# Mutants of a minibinder against 3-dehydroquinate dehydratase

The target was bacterial 3-dehydroquinate dehydratase.

Target sequence: MKILVLHGPNLNLFGRREPHIYGTTTLAEIDARIAKLAAELNVEVASIQSNHEGALIDFLHQNIDSAQGALVNPAGLTQHGVPLHDAIKAMPFPVIEVHMSNIAARETWRAHSIISPAVRGTIQGLGPQSYLAALRAVTEMVRAV

Starting binder sequence: RTFRELAIAVLRETIDVLEEEGIEIPAAWVTVIVYDKDDRSNYYDWLFKSLEQVEQAAERLEQ

Predicted starting complex, target first:
Amino acid sequence: MKILVLHGPNLNLFGRREPHIYGTTTLAEIDARIAKLAAELNVEVASIQSNHEGALIDFLHQNIDSAQGALVNPAGLTQHGVPLHDAIKAMPFPVIEVHMSNIAARETWRAHSIISPAVRGTIQGLGPQSYLAALRAVTEMVRAV
Amino acid sequence: RTFRELAIAVLRETIDVLEEEGIEIPAAWVTVIVYDKDDRSNYYDWLFKSLEQVEQAAERLEQ
């Protein structure tokens, strides 16, 4: 079983930027925790971080026949990533939208996700644990008959 | 497995992660949304302020 993990724009700055919102955990540390849980679940993970929407889309396309699920933190693309939304909707597997903070509790313009109509679920507000809960949840969705 | 059973499983996985790792961000509200594969109008949408509330939601669904 192969699960994709997509990190959107600016998420490479975790641990440096806005620690009162995102905490001090770096993206490398998040990916390491994901890899540890993946090993425990007997799941293969392939991940990308990009500031380029097209690179995120290409990653989904490159893995369309080999992956069984995905986690996506769309970051700023949450509010205007129509091409990414369409790419996610085209995937033959469940995708879970992930956010470290609860976007509904932040600025009003962050509250609406353009990605949400394309996903099988959303987990937000757990910090780094949002990714871990999402990995467990998507694995459960894939293993459900 | 029914959609309800899948939603219970998602909540149980959320509990396991919270208990194992803890939450480091300020008492942030947690949102969990799960959609039926075949009908997006059929969904669960939860807003939790604590692990206890996640546990209570899972227990109610298991009834």

All structures and binding effects described here were computed, and none was measured.

## 1. Arg40Met

Arg40Met was predicted to leave the binder holding the target less tightly. Neither the start nor this loop mutant could be placed reliably on the target, so contacts offered no explanation. The start remained the running best.

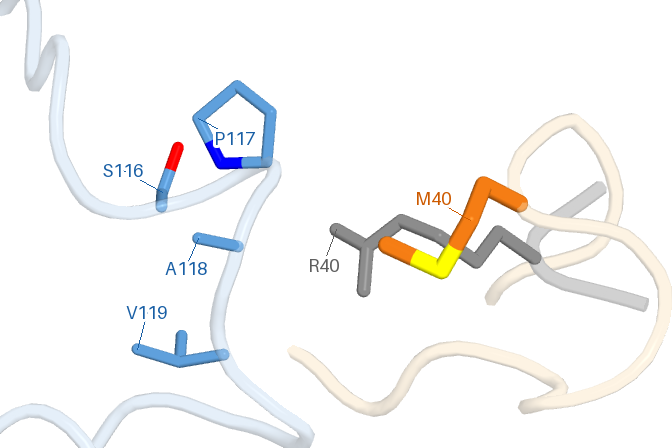
Arg40Met (old side chain gray, new orange) with target residues Ser116 to Val119 (blue). These views use one predicted model apiece and draw its polar contacts as dashes; a bond that most other predictions lack is treated as absent in the text.

## 2. Val32Arg

Val32Arg, in the binder's first strand, brought predicted binding down against the running best. The binding mode remained uncertain, leaving the cause unknown, and Val32 was kept.

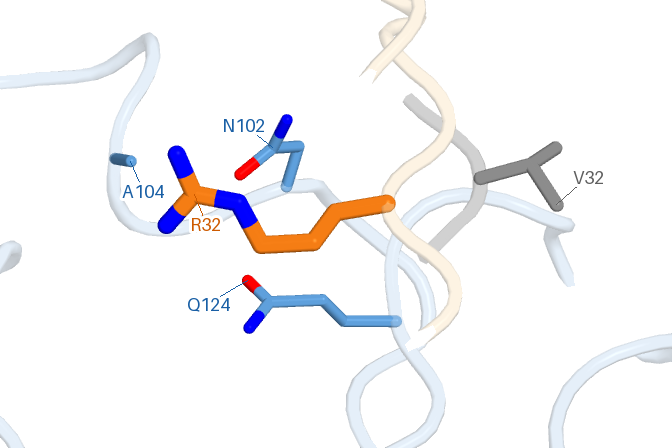
Val32Arg with target Asn102, Ala104 and Gln124, the old binder overlaid on the new pose.

## 3. Glu13Asp/Val30Leu

With Glu13Asp/Val30Leu, predicted binding improved greatly, and a well-defined complex emerged. In the binder's first helix, Asp13 lay against target Arg136, close to the like-charged Glu140. In its first strand, Leu30 made a hydrophobic contact with target Leu126. Neither mutation could be credited alone, and both were carried forward.

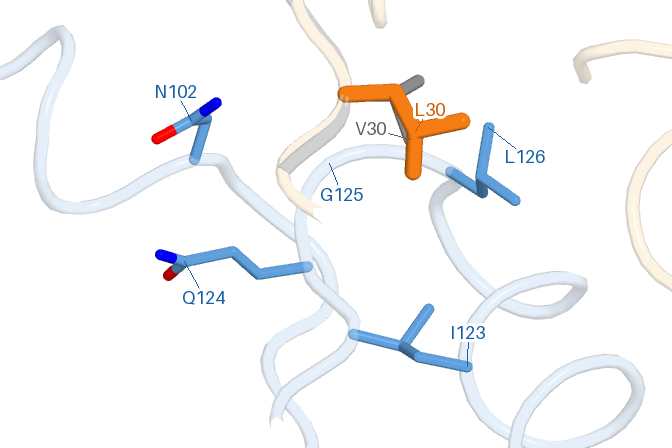
Val30Leu with target Asn102 and Ile123 to Leu126.

## 4. Ile33His

With Ile33His in place, the modelled binder fell far short of the running best. Binder Ile33 had rested against target Thr122 and shared a backbone hydrogen bond with it, pairing the two strands. The mutant had no dependable placement, perhaps because histidine supported this pairing less well than a β-branched residue.

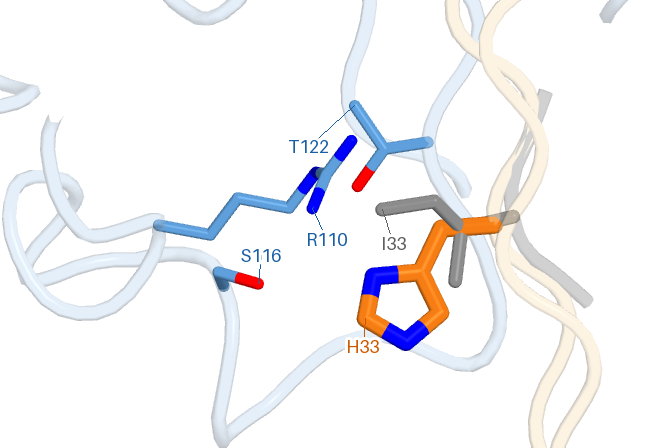
Ile33His with target Arg110, Ser116 and Thr122.

## 5. Leu6Tyr/Leu18Val

Relative to the running best, Leu6Tyr/Leu18Val greatly weakened the predicted association. From the binder helix, Leu6 had contacted target Glu140 and Met141, and Leu18 had met target Leu126. The mutant's position was uncertain. Tyrosine may have been too bulky or valine too short, but their effects could not be separated.

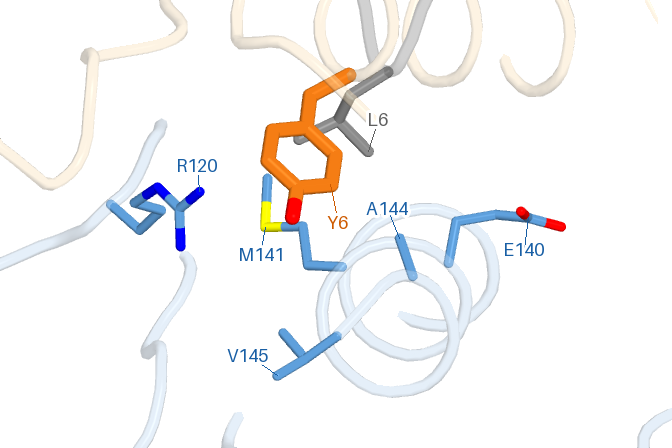
Leu6Tyr with target Arg120, Glu140, Met141 and Ala144.

## 6. Thr31Leu

Thr31Leu was expected to leave the binder much less tightly bound. Both residues paired with the backbone of target Gln124 and lay against it, but leucine lost threonine's hydrogen bond to target Asn102. Its greater bulk and lower strand propensity may also have mattered.

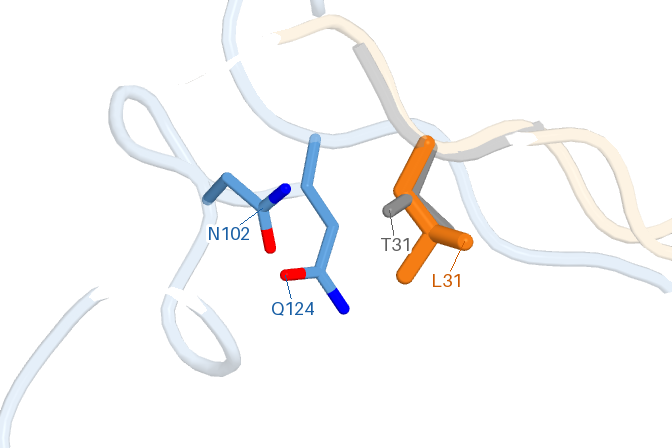
Thr31Leu with target Asn102 and Gln124.

## 7. Glu24Asp/Arg40Lys

Glu24Asp/Arg40Lys, both in binder loops, sent computed binding sharply down. Position 24 made no persistent target contact in either form. Arg40 had hydrogen-bonded to the backbone of target Ser116 and Val119 while leaning on Pro117. Lysine bonded to the Pro117 and Val119 backbone and lost that packing. Arginine's broad guanidinium group plausibly suited this site better, although the mutation was not tested alone.

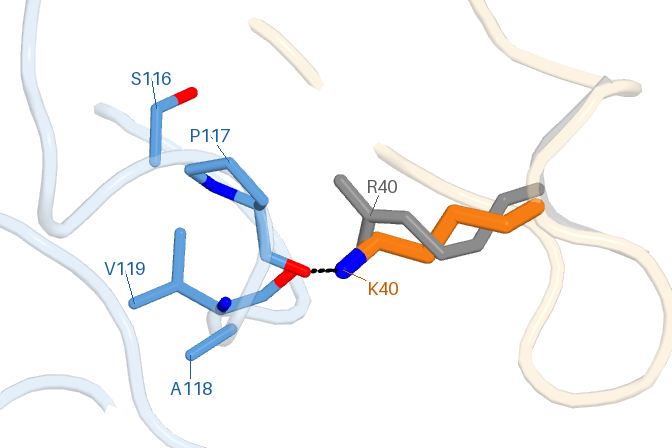
Arg40Lys with target Ser116 to Val119.

## 8. Asp13Thr

With Asp13Thr, predicted binding weakened greatly. Threonine kept the contact with target Arg136 and met Glu140 without charge repulsion, while binder Val17 also reached Arg136. These apparent gains did not explain the result. Threonine's low helix propensity, or the loss of negative charge near Arg136, may have outweighed them.

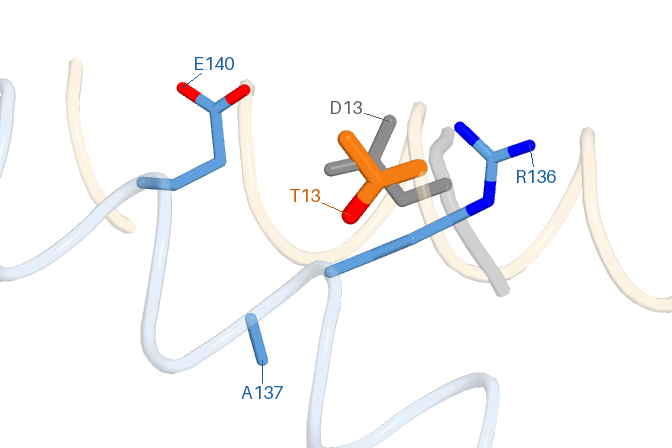
Asp13Thr with target Arg136, Ala137 and Glu140.

## 9. Leu30His

With Leu30His in place, the binder roughly matched the running best in predicted binding. Histidine retained the contact with target Leu126, touched Gly125 and hydrogen-bonded to its backbone. Binder Val32 and Phe48 gained contacts with target Ile123 and Leu126, respectively, while binder Thr31 lost its bond to target Asn102. The changes may have cancelled, and Leu30 was kept.

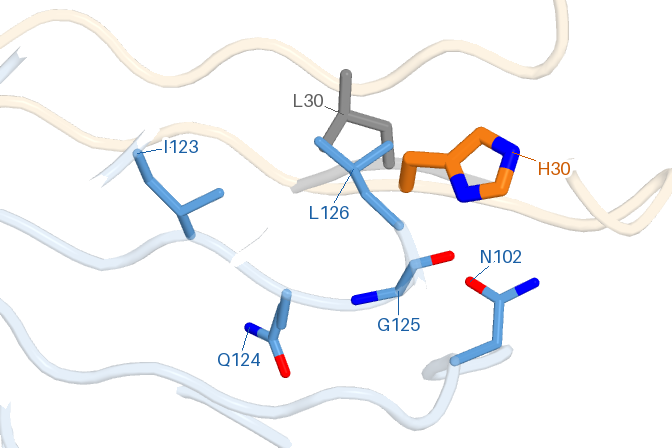
Leu30His with target Asn102 and Ile123 to Leu126.

## 10. Ala9Tyr

Relative to the running best, Ala9Tyr severely weakened the modelled association. Ala9, in the binder helix, had sat against target Glu140, whereas the mutant could not be positioned with confidence. There was probably too little room for an aromatic ring.

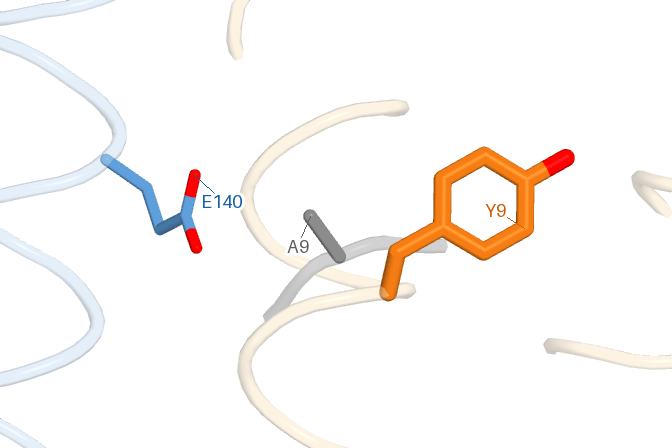
Ala9Tyr with target Glu140, the mutant overlaid on the earlier design's pose.

## 11. Glu21Ala

Glu21Ala was predicted to make the binder hold the target far more tightly. Alanine gave up a salt bridge to target Arg33 and preserved the contact with target Gln129, so contacts alone did not account for the gain. It may have stabilized the helix or avoided the cost of partly burying a charge. This mutant became the running best.

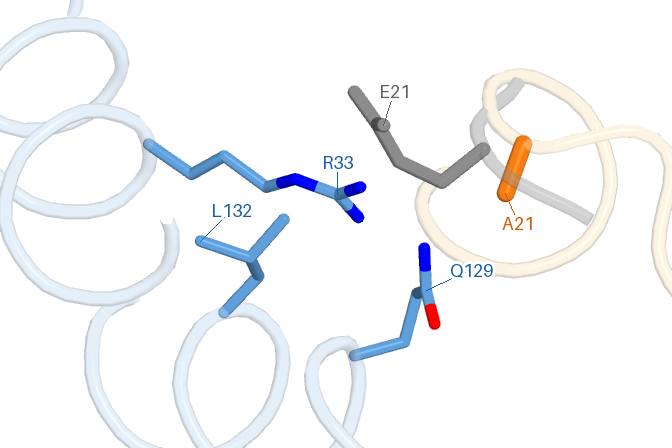
Glu21Ala with target Arg33, Gln129 and Leu132.

## 12. Pro26Thr

Pro26Thr lowered predicted binding against the running best. This loop position lost its contact with target Gly125, and binder Ala28 lost its backbone hydrogen bond to target Asn102. Proline's rigidity may have helped to shape the loop.

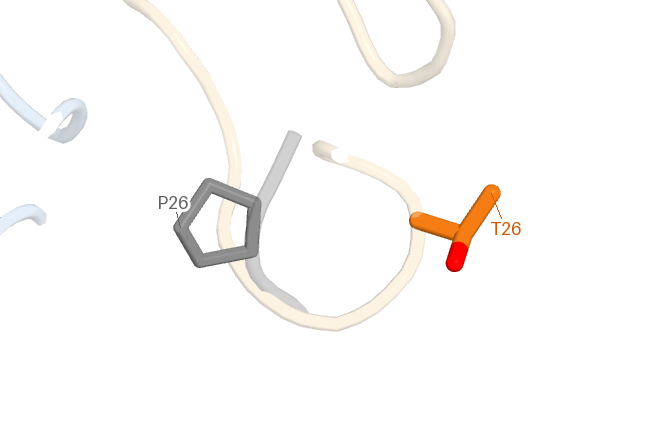
Pro26Thr, the old binder overlaid on the new pose, with no target residue near enough to draw.

## 13. Trp29Gly

With Trp29Gly, computed binding improved, and the mutation was carried forward. Glycine kept the backbone hydrogen bond to target Asn102, tryptophan's only target contact. Binder Pro26 and Ala28 lost the same contacts as in the preceding mutant, suggesting that neither contact was essential. Glycine may have relieved strain in the loop.

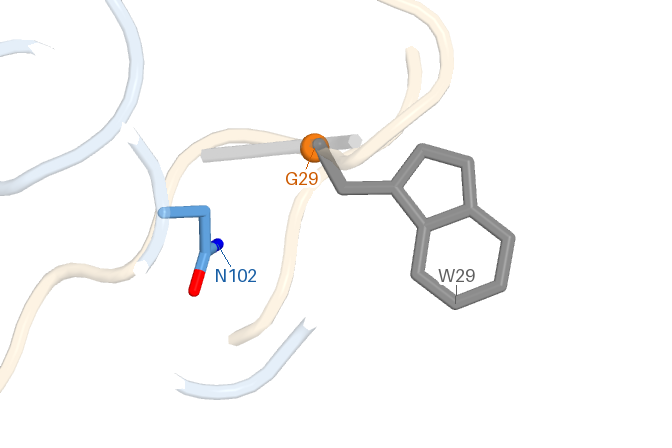
Trp29Gly with target Asn102.

## 14. Leu47His

With Leu47His in place, the binder was predicted to perform about as well as the running best. Leu47, in the second strand, had only grazed target Asn102, and histidine made no lasting contact, consistent with a peripheral position. Binder Ala28 regained its bond to Asn102 without evident benefit. Leu47 was retained.

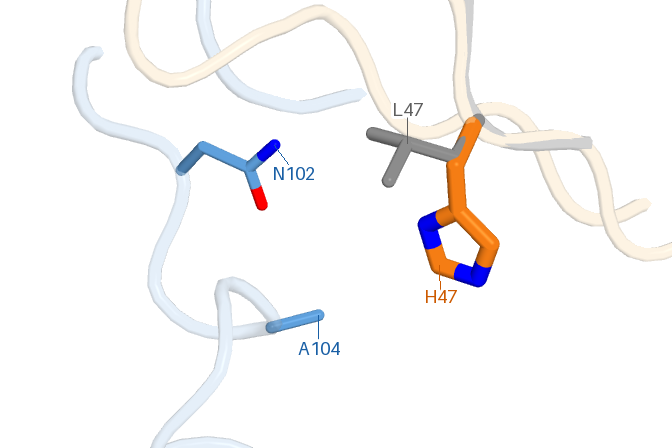
Leu47His with target Asn102 and Ala104.

## 15. Ile33Thr

Relative to the running best, Ile33Thr left the predicted association essentially unaltered and was not adopted. Threonine lost the packing against target Thr122 but preserved the backbone hydrogen bond. Together with Ile33His, this suggested that a β-branched, strand-favoring shape mattered more here than hydrophobicity.

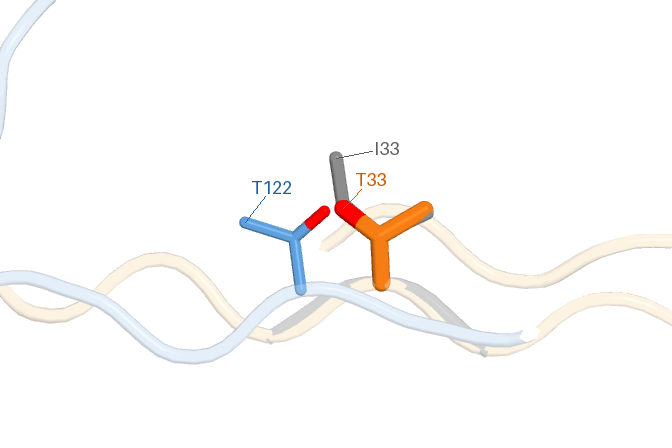
Ile33Thr with target Thr122.

## 16. Tyr35Leu

Tyr35Leu was expected to leave the binder less tightly bound. Leucine maintained both the backbone hydrogen bonding and the packing with target Arg120, so no lost contact explained the decline. A flat aromatic ring may have fitted against arginine better.

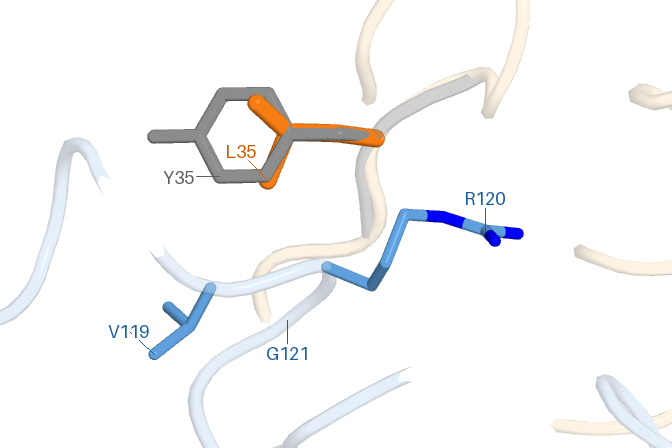
Tyr35Leu with target Val119, Arg120 and Gly121.

## Best design and target preferences

The best design was Glu13Asp/Glu21Ala/Trp29Gly/Val30Leu, which had a confidently modelled interface and far better predicted binding than the start.

Final binder sequence: RTFRELAIAVLRDTIDVLEEAGIEIPAAGLTVIVYDKDDRSNYYDWLFKSLEQVEQAAERLEQ

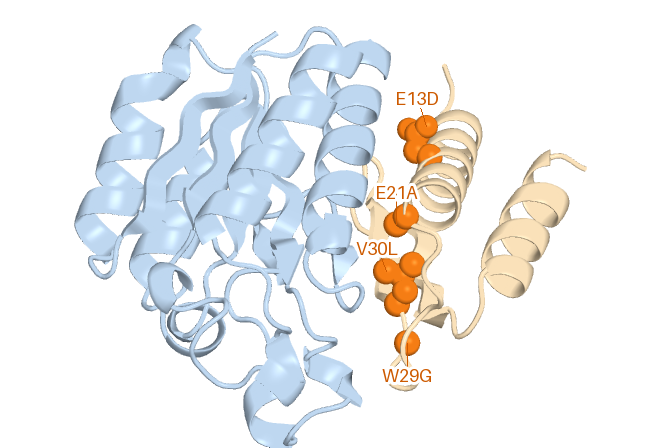
The final complex, with the target pale blue, the binder pale orange and side chains differing from the start as orange spheres.

The predictions favored a binder strand whose residues 31, 33 and 35 paired with the backbone of target Gln124, Thr122 and Arg120. They preferred threonine at 31, within reach of target Asn102, a β-branched residue at 33 and an aromatic ring at 35. Leucine or histidine at 30 covered target Leu126. In the flanking binder loops, they favored Pro26, Gly29 and Arg40, the last bonding to the target backbone at Ser116, Pro117 and Val119.

Along the binder helix, the favored face was mostly aliphatic. Leu6, Ala9 and Val10 met the target helix around Ala137, Glu140 and Met141, while binder Val17, Leu18 and Ala21 covered target Leu126, Gln129, Leu132 and Ala133. The binder's acidic Asp13 and Glu20 lay by target Arg136, and its Arg1 formed a salt bridge with target Glu140.

The predictions argued against bulk at binder position 9, threonine at 13 or 26, glutamate at 21, histidine at 33 and leucine at 31 or 35. Overall, they appeared to reward side chains suited to the local backbone and available space more consistently than added contacts.